# An antibody Fv against a Pseudomonas antitoxin domain

A histidine at the end of the target's last helix marks this site, with hydrophobic side chains nearby and a short tail beyond. The target is an antitoxin Xre/MbcA/ParS toxin-binding domain-containing protein from Pseudomonas, and the binder is an antibody Fv.

Target sequence: MSPDQHDRYLEVLDAAKSLFGGDLDAALHWLSCPLKAFGGKAPAAMVTTRLETDTAIELIRRLEHGFVA

Starting design: VH: QVQLQESGPGLVKPSETLSLTCTVSGYSIGSDYWWGWIRQPPGKGLEWIGSIIEDLLTSYNPSLKTRVTISVDTSKNQFSLKLSSVTAADTAVYYCARQVSRRSGDFRPDSLYTDIWGQGTMVTVSS VL: QSALTQPPSASGSPGQSVTISCTGTSSDIGRSNSVSWYQQHPGKAPKLMIYEVSKRPSGVPDRFSGSKSGNTASLTVSGLQAEDEADYYCSSYIKNFIIVFGGGTKLTVL

The predicted pose of the binder on its target:
Amino acid sequence: MSPDQHDRYLEVLDAAKSLFGGDLDAALHWLSCPLKAFGGKAPAAMVTTRLETDTAIELIRRLEHGFVA
Amino acid sequence: QVQLQESGPGLVKPSETLSLTCTVSGYSIGSDYWWGWIRQPPGKGLEWIGSIIEDLLTSYNPSLKTRVTISVDTSKNQFSLKLSSVTAADTAVYYCARQVSRRSGDFRPDSLYTDIWGQGTMVTVSS
Amino acid sequence: QSALTQPPSASGSPGQSVTISCTGTSSDIGRSNSVSWYQQHPGKAPKLMIYEVSKRPSGVPDRFSGSKSGNTASLTVSGLQAEDEADYYCSSYIKNFIIVFGGGTKLTVL
């Protein structure tokens, strides 16, 4: 994992931890689950590009807080 | 007008799996709402069972989590409940529900509430 | 069992005001701006009356109002009418997308 990919993973992990109220085990489990929204990739794998990572973080924030009207 | 309608067997034997389907009309199931199940034993209060948003996230009542599966079939515009290993304590009216999750500025937690309820279906667990 | 405590009953005469309490903890009501209230008539599904502590959906009369102080949320029904006789449930969103309900309050109009 490149330094940039490692940093993007930490961003996704931080967002997932927030989604689960600080429950790291729940966050890590969810991060490993493939999603249709990511073309079958798990959220933890959404670190190849900045765009891909921003997509994952946006989904996580939507799940945590709902949509802004 | 959005309507939710429960369907499934009204009688389930102990130790078997309770299986219900909610059919949604007037709105397409997507990722903009949670879809959930809430039950009410006769003469008692409401108990949230669990909720789902597409295949993205599922949340279950911790007291039921080991026995509950909720799923969505977007092609049929339906979502379902399976509750395994039922006992007489699972006898209740079961409601399907649409639930709103909204971000209200930067405050946490945001809102999560039930805006649309199905009519309810009685499920009796009996030998 | 309910995580939120409501009085089992409340009563008032037509035209009076009645307040139903919903008491939780600092982990649910105390931290949450997502308190909702549901009205349920016998044999019917619940109906949303109040969301986000104090907001009314379209079609709910303004004599239904909600508030929160500390770990206690309140539903106030003013100008009490016969059709307000029903069961009332509070609900809160807590962490990890968990929803809890109060035990319910039977409101009787005398």

All structures are computed, and each replacement's effect is inferred from the predicted interface rather than measured. Numbering is sequential along each chain. Binder residues are labelled heavy or light, and unlabelled residues are the target's. Each candidate is compared with its parent, the best design so far.

## The target's tail and the surface beside His65

Carrying heavy S101L, the modelled complex appears about as stable as the parent, which is retained. The CDR-H3 serine only grazes Gly66 and Phe67, and leucine finds no lasting contact. Heavy Arg103 shifts its hydrogen bonding from the His65 backbone to those of Leu63 and Glu64, while CDR-H2 loses its Lys36 hydrogen bond and Phe20 packing.

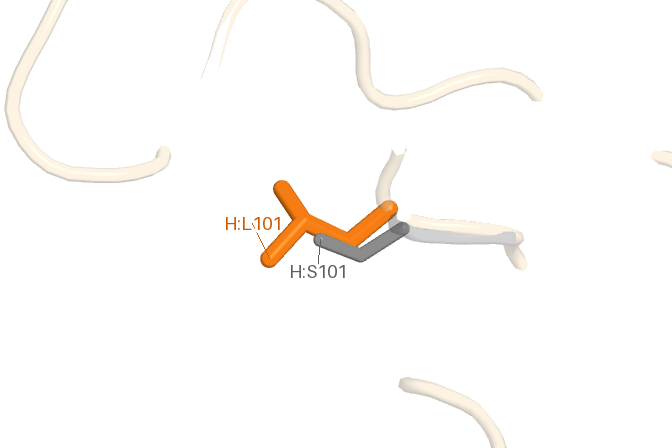
Heavy S101L, with the old binder laid onto the new pose and no target residue near enough to draw; close-ups show old side chains gray, new ones orange and target residues blue. Dashes in these pictures mark polar contacts in a single prediction; the description keeps to bonds found in a majority of the models.

With heavy D32F, the binder is predicted to hold the target less firmly. The CDR-H1 aspartate rests against Phe67. A second aromatic ring might seem a natural partner, but the candidate has no reliable placement, perhaps because of added bulk or lost charge.

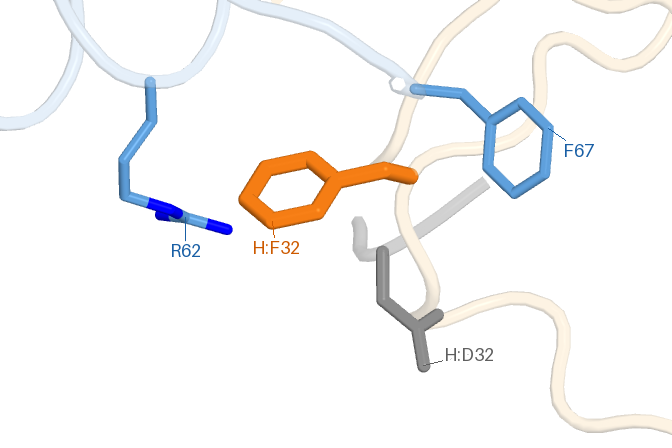
Heavy D32F with target Arg62 and Phe67.

In a word, the prediction for heavy R102E with light F97L is worse. The arginine skims His65 and the tail, while the CDR-L3 phenylalanine lies against Leu19. The new pose is uncertain, and either the charge reversal or the lost ring could be responsible.

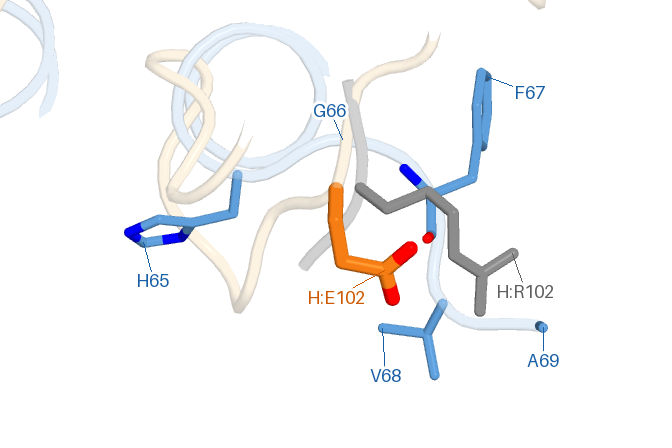
Heavy R102E laid onto the parent's pose, with target His65 through Ala69.

Carrying heavy R108N and light F97G, the computed complex looks less stable than the parent. Heavy Arg108 forms a salt bridge with Glu64 and hydrogen bonds to Ser18 and His65. Asparagine is shorter and uncharged, and glycine leaves no side chain to cover Leu19. Either loss may explain why no dependable pose emerges.

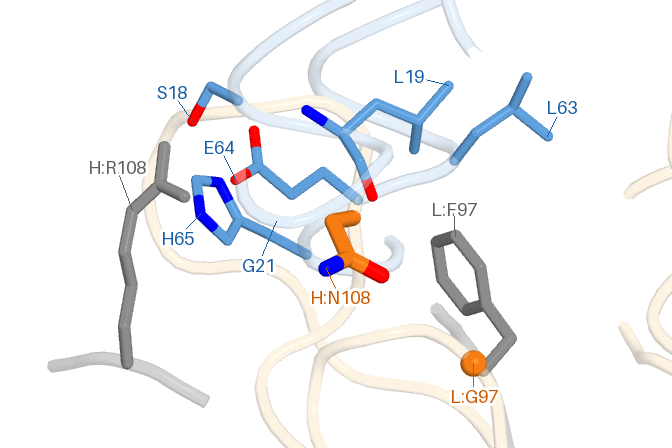
Heavy R108N and light F97G laid onto the parent's pose, with target Ser18, Leu19, Glu64 and His65.

## The hydrophobic patch and its rim at Arg62 and Phe67

With heavy L57F, the expected hold on the target is weaker. This CDR-H2 leucine nestles against Phe20 and Trp30. Phenylalanine is also hydrophobic, yet the candidate cannot be placed with confidence, suggesting that size and shape matter here.

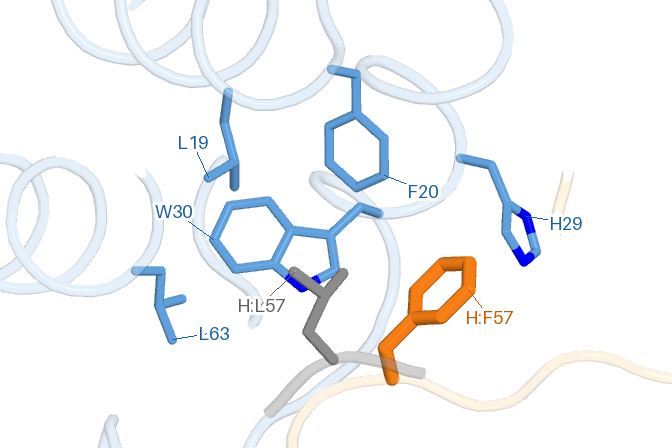
Heavy L57F with target Leu19, Phe20, Trp30 and Leu63.

The computed verdict on heavy D32V is worse. Valine puts a small, branched hydrocarbon where aspartate meets Phe67, and the binding geometry becomes uncertain. Since both large and small nonpolar replacements fall short, polarity or charge is a likelier requirement than size alone.

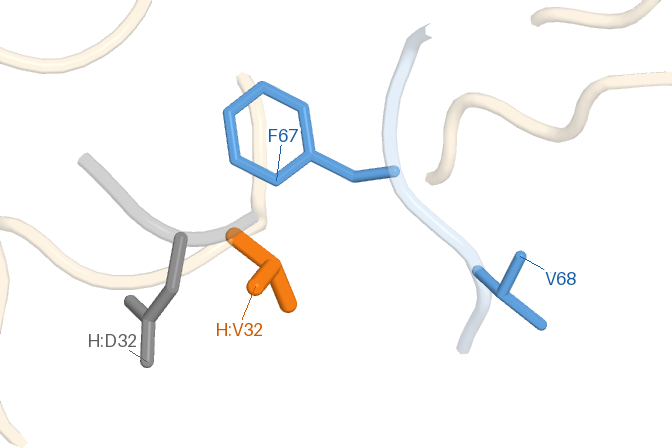
Heavy D32V with target Phe67 and Val68.

Carrying heavy L56G, the complex is predicted to be less stable. The leucine touches Leu59 and Leu63 while its backbone hydrogen bonds to Trp30. Glycine removes that side chain and may loosen CDR-H2, which would fit the lack of a settled pose.

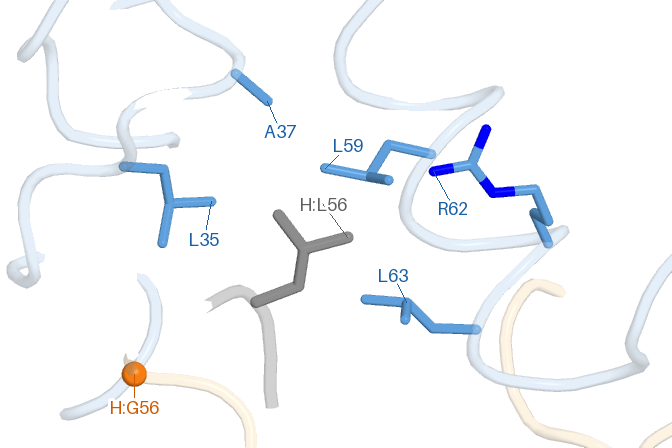
Heavy L56G laid onto the parent's pose, with target Leu59, Arg62 and Leu63.

With heavy L56E, heavy S101N and light N96M, the binder is predicted to hold the target far more firmly, and this candidate becomes the parent. Heavy Glu56 keeps the Trp30 bond and Leu63 contact, trading Leu59 packing for a salt bridge with Arg62. Heavy Asn101 settles against Gly66 and bonds backbone to backbone with Phe67. Light Met96 lays a flexible, nonpolar side chain on Phe20, which asparagine only brushes.

Nearby, heavy Asp55 gains contact with Leu35, and heavy Ser31 loses its hydrogen bond to Arg62. Each replacement offers a plausible benefit, but none can be credited alone.

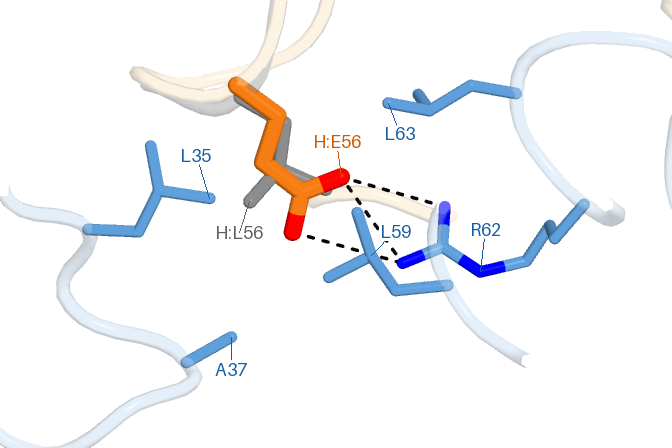
Heavy L56E with target Leu35, Leu59, Arg62 and Leu63.

## Leu63, His65 and the backbone of the tail

For heavy I53V with heavy R103P, the prediction is far worse. Heavy Ile53 leans on Leu63, and the heavy Arg103 backbone pairs with those of His65 and Phe67. Valine has less reach, while proline restricts the loop and lacks an amide hydrogen. Either could disrupt the fit, and no trustworthy pose remains.

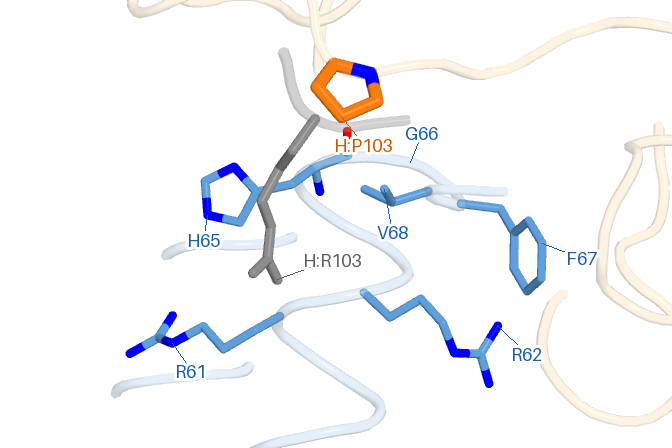
Heavy R103P with target His65, Gly66, Phe67 and Val68.

Carrying heavy D110S, the modelled complex appears more stable, and the replacement is kept. The parent's aspartate both touches His65 and hydrogen bonds to it, whereas serine retains only the packing. These contacts do not explain the gain, though a small neutral group may cost less to shield from water.

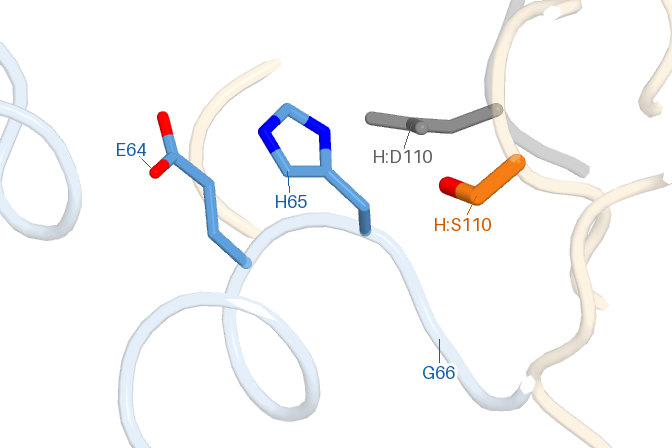
Heavy D110S with target Glu64, His65 and Gly66.

With heavy D55Y and heavy R103Y, the predicted hold is far weaker. Heavy Asp55 fits against Leu35 and Lys36 and bonds to the Lys36 backbone. In this parent, heavy Arg103 lies along His65 and Val68, its backbone paired with Phe67 and Ala69. Bulky rings may fit poorly at either position, but the new pose is too uncertain to say.

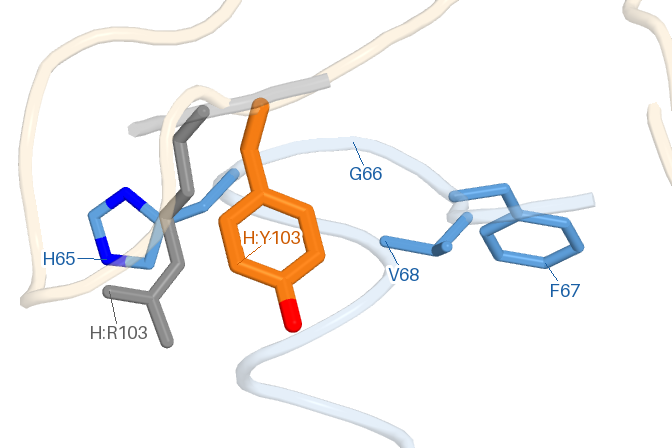
Heavy R103Y with target His65 through Val68.

## CDR-H1, CDR-H3 and their light-chain neighbours

Summed up, heavy S31G with heavy N101S is computed to be far worse, with no secure placement. Both parent residues hydrogen bond through their backbones, heavy Ser31 to Arg62 and heavy Asn101 to Phe67. The replacements keep those backbone atoms, so the side chains may matter by shaping the loops.

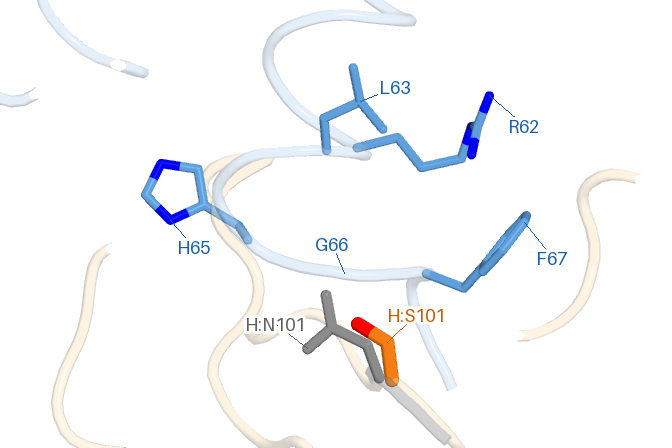
Heavy N101S laid onto the parent's pose, with target Arg62, Gly66 and Phe67.

Carrying heavy W34F, heavy S104G and light Y93D, the modelled complex appears far less stable. Neither aromatic position contacts the target steadily before or after, and heavy Ser104 gives up only a glancing touch on Ala69. Yet heavy Asp55 loses its Leu35 contact and Lys36 bond, and heavy Glu56 leaves Leu63, although heavy Asn101 gains a bond to the Leu63 backbone. The replaced residues may support the binding loops indirectly.

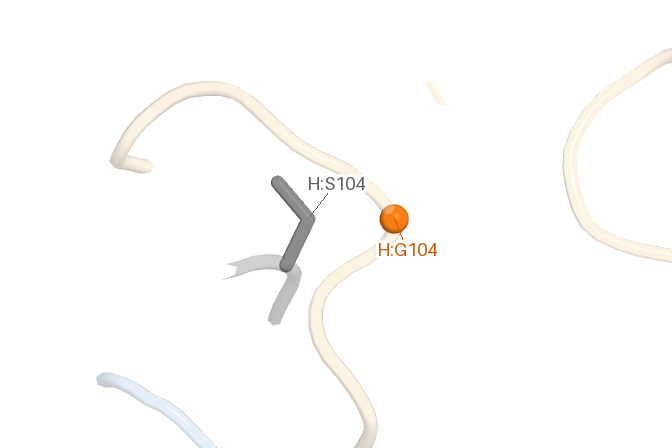
Heavy S104G, with the old binder laid onto the new pose and no target residue near enough to draw.

With heavy D32E and heavy R102T, the binder is expected to hold the target more firmly, and both are carried forward. Threonine sits against Phe67, which arginine only skims, while glutamate keeps the negative charge but eases away from that ring. Heavy Ser31 loses its backbone bond to Arg62. The compact threonine may suit the ring better, though its effect is not isolated.

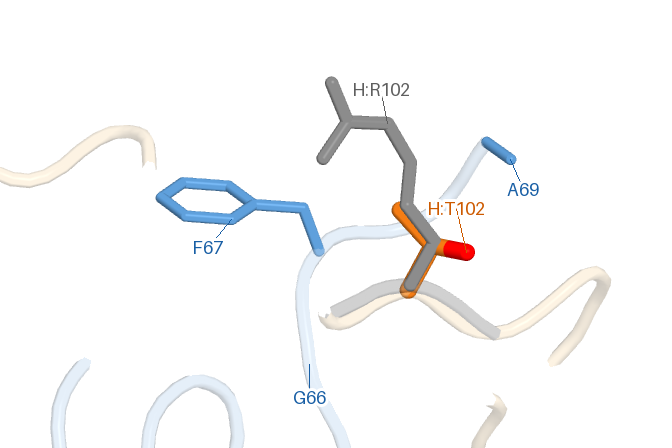
Heavy R102T with target Gly66, Phe67 and Ala69.

For heavy N101S, heavy R103E and light K95G, the computed verdict is far worse, and the pose is unresolved. Both heavy residues pair with the tail's backbone in the parent, while light Lys95 just reaches Glu64. Disturbed pairing or a more negative surface near that glutamate could contribute.

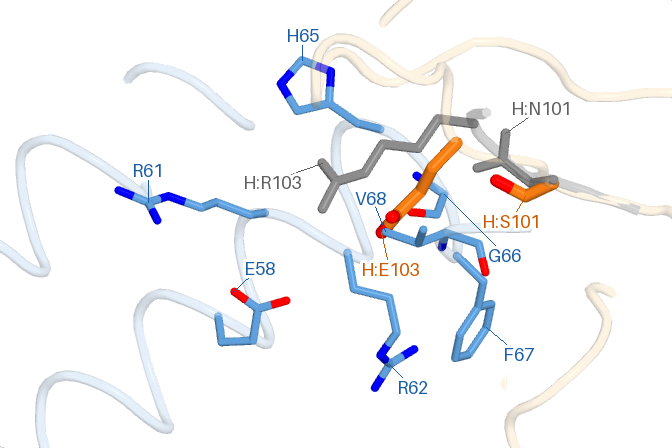
Heavy R103E and heavy N101S laid onto the parent's pose, with target Arg61, Arg62 and His65 through Val68.

## The interface as a whole

The best design carries heavy D32E, L56E, S101N, R102T and D110S, plus light N96M. It is predicted to be far better than the start, with a confidently modelled interface.

Final design: VH: QVQLQESGPGLVKPSETLSLTCTVSGYSIGSEYWWGWIRQPPGKGLEWIGSIIEDELTSYNPSLKTRVTISVDTSKNQFSLKLSSVTAADTAVYYCARQVNTRSGDFRPSSLYTDIWGQGTMVTVSS VL: QSALTQPPSASGSPGQSVTISCTGTSSDIGRSNSVSWYQQHPGKAPKLMIYEVSKRPSGVPDRFSGSKSGNTASLTVSGLQAEDEADYYCSSYIKMFIIVFGGGTKLTVL

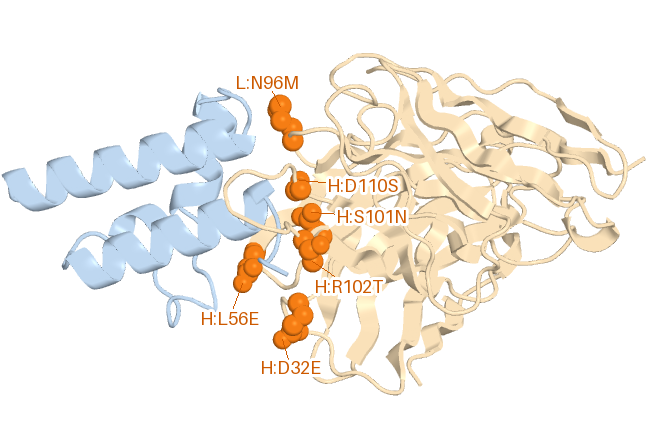
The final complex, with the target pale blue, the binder pale orange and side chains that differ from the start as orange spheres.

The predictions favor nonpolar cover over Leu19, Phe20 and Leu63, supplied by heavy Ile53, heavy Leu57, light Met96 and light Phe97. At the rim they favor acids, with heavy Asp55 at the Lys36 backbone and heavy Glu56 opposite Arg62. Along the tail they favor backbone pairing through heavy Asn101 and heavy Arg103, a compact heavy Thr102 on Phe67, and a small, neutral heavy Ser110 beside His65. Of the retained replacements, only that serine is tested alone.

The predictions argue against nonpolar residues at heavy 32, glycine at heavy 56 and phenylalanine at heavy 57. Combined replacements also suggest caution about returning heavy 101 to serine, replacing heavy Arg103 or heavy Arg108, shrinking light Phe97, or altering heavy Trp34 and light Tyr93, even though those last two make no steady contact with the target.